# Mutating a nanobody against a bacterial deaminase

The surface this nanobody covers is built from helices, a strand and adjoining loops, and it mixes hydrophobic side chains with polar groups. It belongs to a bacterial CMP/dCMP-type deaminase domain-containing protein.

Target sequence: MYLTDSFFMQAAYKQAICAYNQNEVPVGAVIIAPDGAIVAQAYNMVEQTNNPFAHAEMLAIEAAASSIGDWRLQGYSIYVTLEPCALCMQAIIRSRISTLVFATRSLQEGFSLDRYTTFQLYQIPITIREGCGQRQAAELLRKFFRKKRRDGGKQEDIR

Starting nanobody: QVQLVESGGGLVQAGDSLRLSCAASGRTFDIATMAWFRQAPGKEREFVAAIWTFSGKTYYADSVRGRFTISKDNAKNTVNLRMNSLKSEDTAIYYCAASPGVALSLLRLAKLYEYWGQGTQVTVSS

Predicted complex (target, then binder):
Amino acid sequence: MYLTDSFFMQAAYKQAICAYNQNEVPVGAVIIAPDGAIVAQAYNMVEQTNNPFAHAEMLAIEAAASSIGDWRLQGYSIYVTLEPCALCMQAIIRSRISTLVFATRSLQEGFSLDRYTTFQLYQIPITIREGCGQRQAAELLRKFFRKKRRDGGKQEDIR
Amino acid sequence: QVQLVESGGGLVQAGDSLRLSCAASGRTFDIATMAWFRQAPGKEREFVAAIWTFSGKTYYADSVRGRFTISKDNAKNTVNLRMNSLKSEDTAIYYCAASPGVALSLLRLAKLYEYWGQGTQVTVSS
């Protein structure tokens, strides 16, 4: 199972590419059952849905819980290409997910500023691993924001 | 990268049954959601049913619940819609659609589906 982090993060990365192609912040997520099966995969859909909660993690958790008919995801793992924000981290904890793996840190919106306080308050054991697929995920994010800066500037100039 | 081809449409009488099929080809291992939409003359495209490829979980529009059944044949990489107790209101072009991700609260929105078939006509006469 631990030897499969690269495999599952690559699946999350493919979802991030889907978000990129839809002009969304390129974040992807997959949820893995205890037996190693992928039970949900999702990508960021905030702009296309006008829904600030339509993050890859939120969509994946919702789908996994619906698929098994239970909101409790003990023994499940979530793989995400970008460090979850505080909101998504709370959703991961609330759903009882046992393992979080993320590829690259989010210095602007990552949960890490609140991570120890939230974890200690709830005292929910969660295994967190980071760095698998970091270079790919970070490069895709940098590419997206360079593209958005270029396009946003041109649009504003025209208006 | 993904092609969808619908089949099985036609002209039937009210009360009859019909089975639609959607064959997927190309990079189908990336597809997480498959769905059926329909569009009647003069109306907007509406959601009919969806299935998640990983779990087999199914979802239906209220207007077809209990009458229609969506299923997936993993061996043939096809999705089927069995339509029982057909009504004249079911007359429409039926479209197969697919998305690489899942979005439970949003699965009814046509714009979230990246791949579409050409459609197959279903006509239900009285």

All structures and binding effects described here are computed predictions, not laboratory measurements. Residues are numbered sequentially along each chain, not by an antibody scheme.

At the start, the binder's CDR1 loop touches target Gln41, while CDR2 spans from Ile38 and Val39 to the helix bearing Ala63, Ser66 and Ser67. CDR3 lies along the strand at Gln41 and reaches Met45 and the surrounding helices. Each step mutates the parent, meaning the best design so far, and is judged against it.

## Step 1: Val102Ile

Val102Ile, in CDR3, brings a large predicted loss. The valine makes a backbone-to-backbone hydrogen bond with target Gln41 and rests against Ala63, whereas the isoleucine variant cannot be placed reliably on the target. That one extra carbon matters so much suggests a tight space.

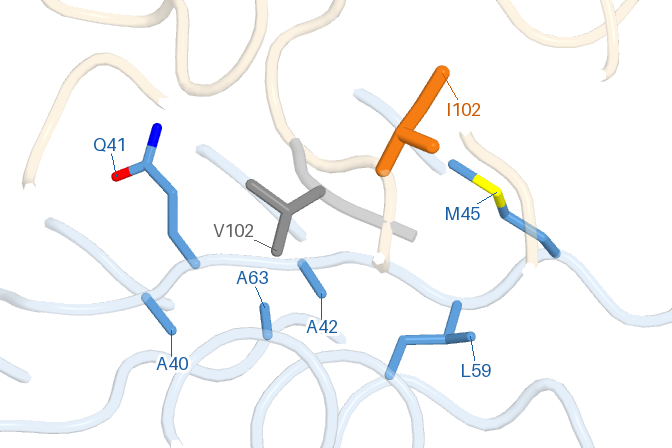
Val102Ile near target Gln41, Leu59 and Ala63, with the old side chain gray, the new one orange and target residues blue. Dashes in these pictures mark polar contacts in a single prediction; some don't hold up in repeat predictions, and the text doesn't count them.

## Step 2: Ser55Thr

With Ser55Thr, in CDR2, computed binding goes up. Threonine keeps serine's hydrogen bond to target Ser67 and adds packing against Val39 and Ser67. Its methyl group probably fills spare room while the hydroxyl does the same job as before. This variant becomes the parent.

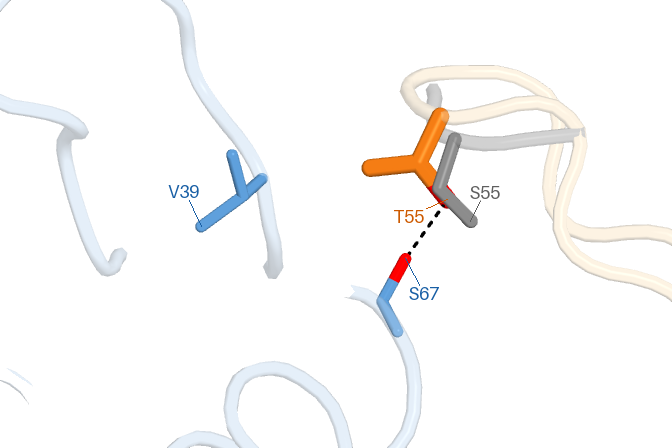
Ser55Thr beside target Val39 and Ser67.

## Step 3: Phe54Tyr

Phe54Tyr ranks far worse. Either ring at this CDR2 position lies against target Ile38 and Gln41, and binder Ser105 even gains hydrogen bonds to target Glu62. The contacts do not explain the loss, though burying a hydroxyl near Ile38 could be costly.

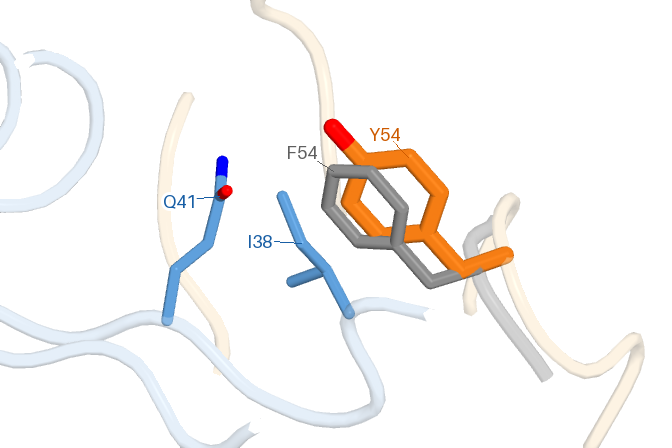
Phe54Tyr with target Ile38 and Gln41.

## Step 4: Pro100Ser

Pro100Ser, in CDR3, is predicted to weaken binding greatly. The backbone still hydrogen-bonds to target Gln15 and Gln41, but proline's contact with Cys18 disappears. New contacts from binder Leu104 to target Ser66 and from binder Ser105 to target Glu62 do not compensate. Proline probably supplies both nonpolar surface and loop rigidity.

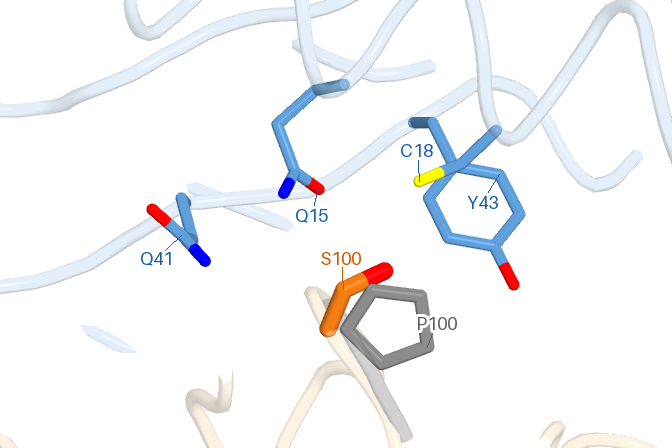
Pro100Ser among target Gln15, Cys18, Gln41 and Tyr43.

## Step 5: Val102Lys

Predicted affinity is much lower with Val102Lys. The parent's fit against target Gln41 and Ala63 gives way to an uncertain binding arrangement. A site apparently too small for isoleucine is unlikely to hold a longer, charged side chain.

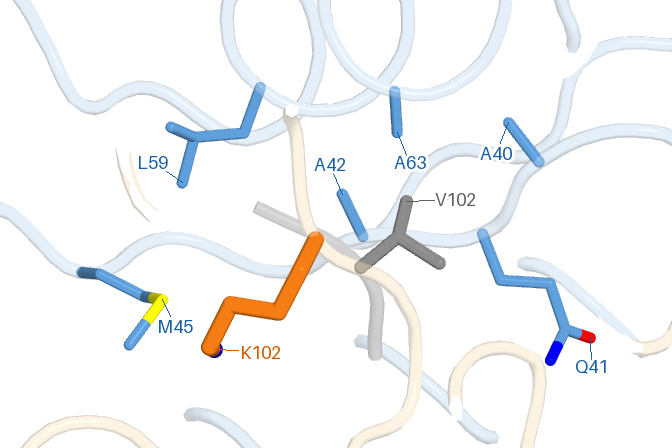
Val102Lys near target Gln41, Met45, Leu59 and Ala63.

## Step 6: Ala103Leu

Ala103Leu sends computed binding sharply down. This CDR3 alanine nestles against target Met45 and Leu59. Leucine suits those hydrophobic neighbours chemically, yet no dependable complex emerges, so its size is the likely obstacle.

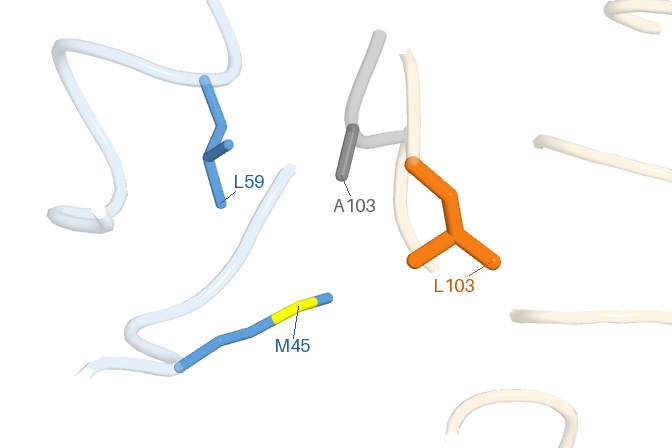
Ala103Leu beside target Met45 and Leu59.

## Step 7: Phe54Asp + Gly101His + Val102Tyr

Together, Phe54Asp + Gly101His + Val102Tyr give a large predicted loss, leaving the binder's placement unresolved. A charge replaces the ring that meets target Ile38, histidine replaces a CDR3 glycine that grazes Gln15 and the strand, and tyrosine enters the position facing Ala63. Any of these could do harm, and their effects cannot be separated.

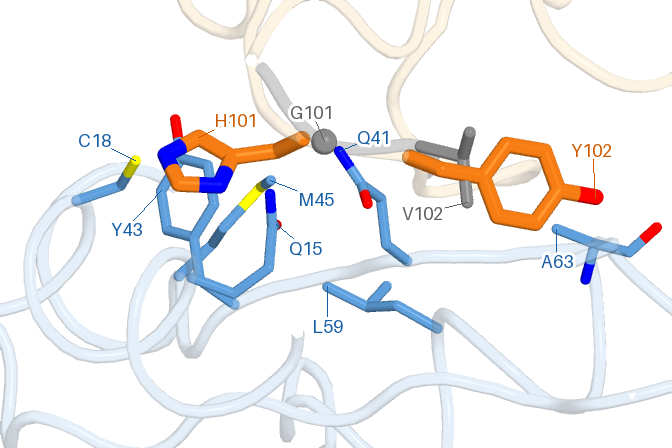
Val102Tyr and Gly101His laid onto the earlier design's pose, near target Gln15, Gln41, Tyr43 and Ala63.

## Step 8: Tyr59Ala

The Tyr59Ala variant ranks far worse. In the parent, this CDR2 tyrosine hydrogen-bonds to target Ser66. Alanine has neither the reach nor the hydroxyl to do so, which may be why the variant finds no convincing position on the target.

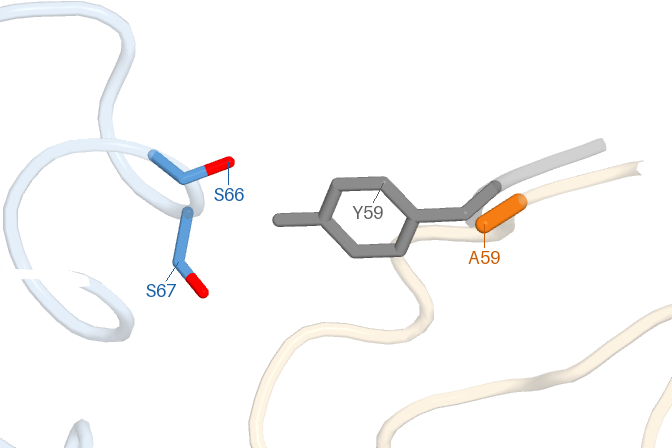
Tyr59Ala with target Ser66 and Ser67.

## Step 9: Pro100Arg

Pro100Arg lowers predicted affinity greatly. Proline's contacts with target Gln15, Cys18 and Gln41 have no trustworthy counterpart, because the new complex is uncertain. Both a small and a large replacement now fare badly, pointing to the value of the proline ring itself.

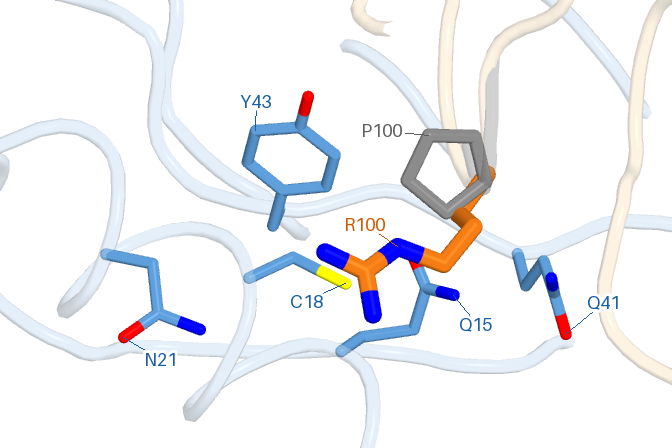
Pro100Arg among target Gln15, Cys18, Asn21, Gln41 and Tyr43.

## Step 10: Ala32Gly

For Ala32Gly, in CDR1, the predicted loss is large. Alanine leans on target Gln41, and with glycine the binder has no well-defined placement. Removing the methyl group may both leave a gap and loosen the loop.

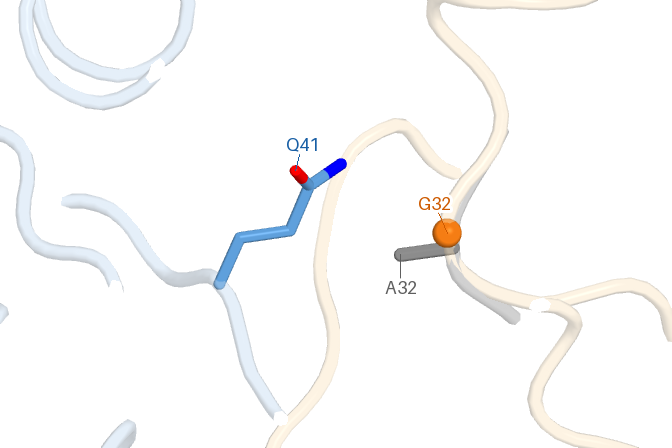
Ala32Gly next to target Gln41.

## Step 11: Phe54Glu + Ala103Gly + Leu106Phe

Computed binding goes far down with Phe54Glu + Ala103Gly + Leu106Phe, and no reliable complex is predicted. In the parent, Phe54 meets target Ile38 and Gln41, Ala103 meets Met45 and Leu59, and CDR3's Leu106 meets Met45 and Thr49. Added charge, a lost methyl group or extra bulk could each disturb this packing, but none is tested alone.

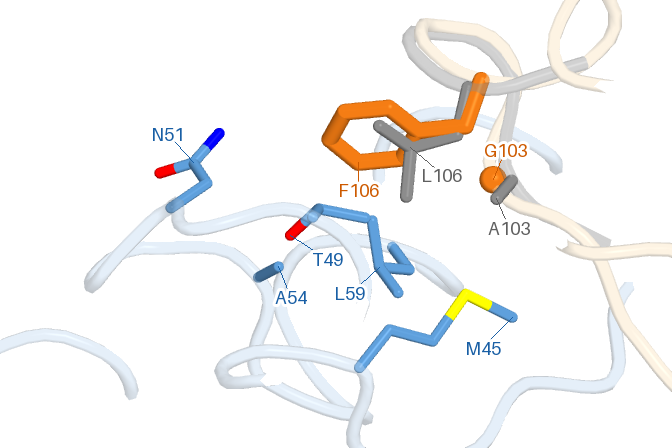
Leu106Phe and Ala103Gly near target Met45, Thr49 and Leu59.

## Step 12: Ser99Asn

Ser99Asn, in CDR3, is predicted to strengthen binding greatly. Serine only brushes target Tyr43, whereas the longer asparagine hydrogen-bonds to it. This seems to outweigh the loss of binder Lys111's hydrogen bond to the backbone of target Gln48. The parent now carries Ser55Thr + Ser99Asn.

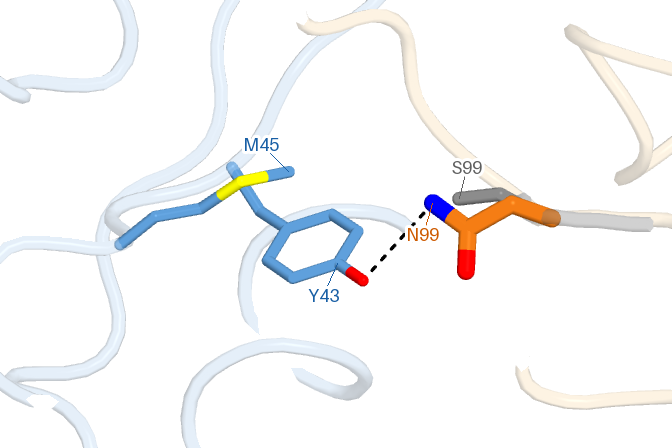
Ser99Asn beside target Tyr43 and Met45.

## Step 13: Leu104Ala

Leu104Ala, in CDR3, ranks far worse than the new parent. Alanine still touches target Glu62, and binder Ser105 gains hydrogen bonds to that residue, but binder Ala103 loses contact with target Met45. Shortening the side chain may shift the neighbouring loop, though the contacts account poorly for so large a loss.

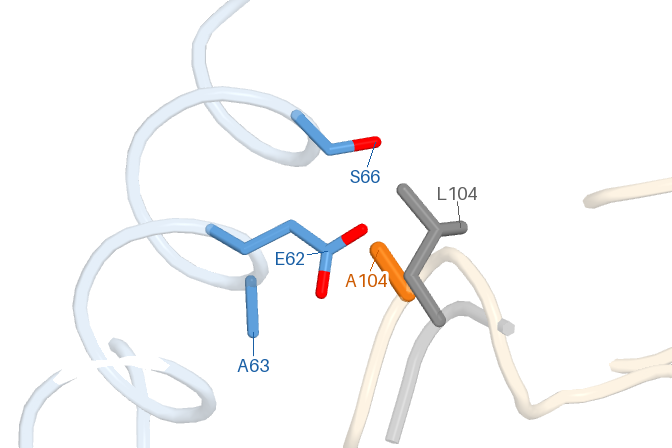
Leu104Ala with target Glu62, Ala63 and Ser66.

## Step 14: Thr55Ser + Asn99Ser + Val102Ala

Predicted affinity is much lower for Thr55Ser + Asn99Ser + Val102Ala. Binder position 55 loses its packing against target Val39 and Ser67, and position 99 loses its bond to Tyr43. Ala102 keeps the backbone bond to target Gln41 but gives up the Ala63 contact. Since both earlier gains are undone, the loss cannot be pinned on Val102Ala.

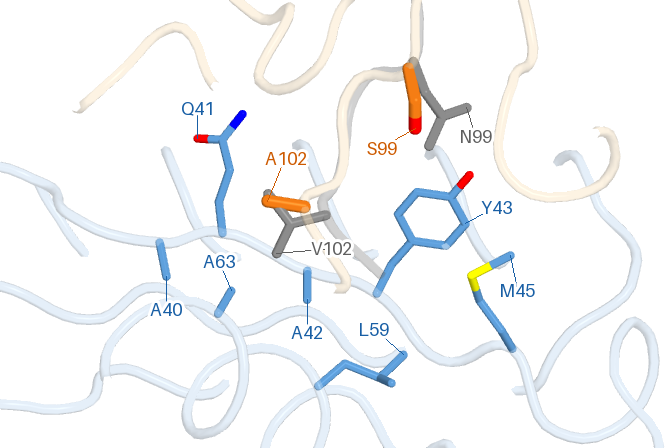
Val102Ala and Asn99Ser near target Gln41, Tyr43 and Ala63.

## Step 15: Trp52Phe + Gly101Ala + Val102Ala

Trp52Phe + Gly101Ala + Val102Ala yields a predicted gain. In CDR2, Phe52 retains tryptophan's contact with target Ala63 but not those with Ser66 and Ser67. Ala101 settles against target Ala42 and Tyr43, which glycine only skims, while Ala102 keeps the backbone bond to Gln41 and releases Ala63.

Elsewhere, binder Pro100 picks up target Tyr43, Leu104 picks up Ser66, and Leu112 moves from Met45 to Gln48. Binder Asn99 loses its bond to target Tyr43, and Ala103 its contact with Met45. CDR3 may sit more snugly on the strand, but no single mutation can take the credit. All three pass into the parent.

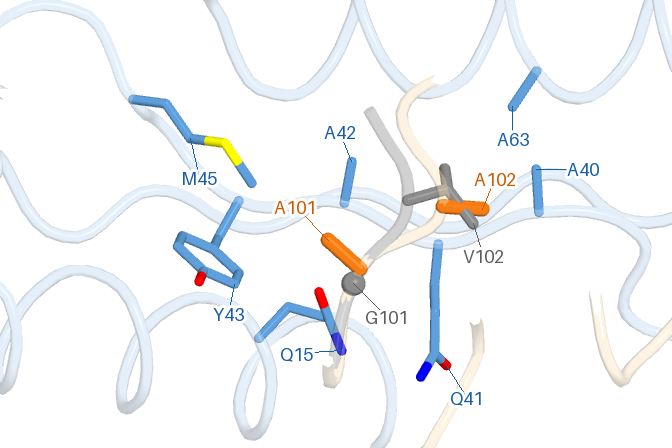
Val102Ala and Gly101Ala near target Gln41, Ala42, Tyr43 and Ala63.

## Step 16: Leu104Ala

On this parent, Leu104Ala leaves computed binding about the same. Alanine keeps the contact with target Glu62 and loses Ser66, while binder Asn99 regains its bond to target Tyr43, perhaps an even trade. The parent is retained. The contrast with step 13 shows that a mutation's effect depends on the rest of the binder.

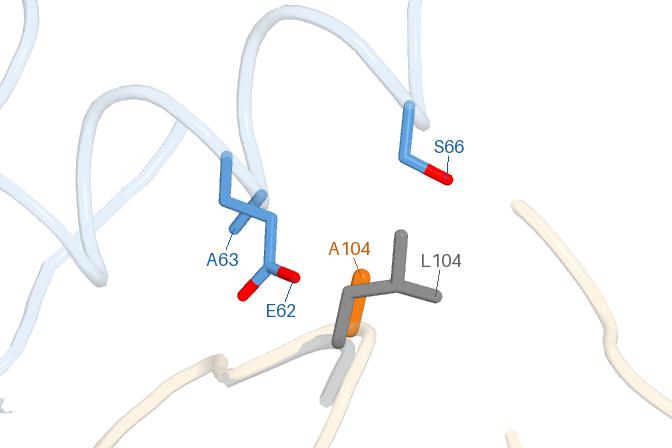
Leu104Ala beside target Glu62, Ala63 and Ser66.

## The final design

The best design carries Trp52Phe + Ser55Thr + Ser99Asn + Gly101Ala + Val102Ala. It ranks far better than the start, and its interface is predicted with confidence.

Final sequence: QVQLVESGGGLVQAGDSLRLSCAASGRTFDIATMAWFRQAPGKEREFVAAIFTFTGKTYYADSVRGRFTISKDNAKNTVNLRMNSLKSEDTAIYYCAANPAAALSLLRLAKLYEYWGQGTQVTVSS

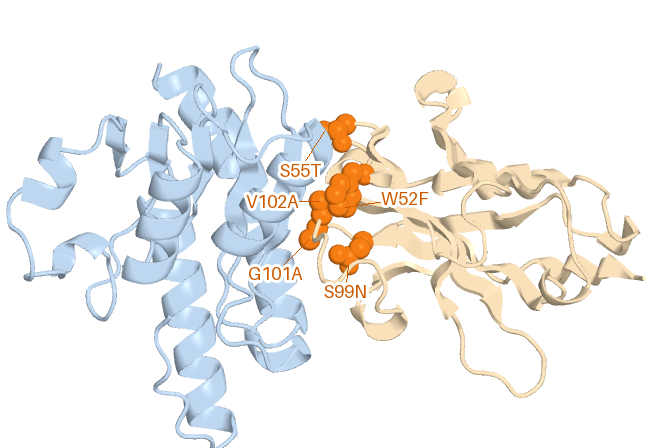
The whole final complex, with the target pale blue, the binder pale orange and side chains that differ from the start as orange spheres.

## What this target wants from a binder

The predictions favor a compact CDR3 lying along the target strand, with binder positions 100 and 102 hydrogen-bonding through their backbones to Gln41. They prefer proline at 100 against target Cys18, alanine at 103 against Leu59, and alanines at 101 and 102 when introduced together with Phe52. Asparagine is favored over serine at 99, although its bond to target Tyr43 is absent from the final model. Leucine is the safer choice at 104.

Around this core, the predictions favor binder Ala32 on target Gln41, Phe54 on Ile38 and Val39, Thr55 on Val39 and Ser67, and Tyr59 bonded to Ser66. They disfavor side chains larger than valine at 102, leucine at 103, serine or arginine at 100, tyrosine at 54, and trimming Ala32 or Tyr59. Acidic residues at 54 also look unpromising, though they appear only alongside other mutations.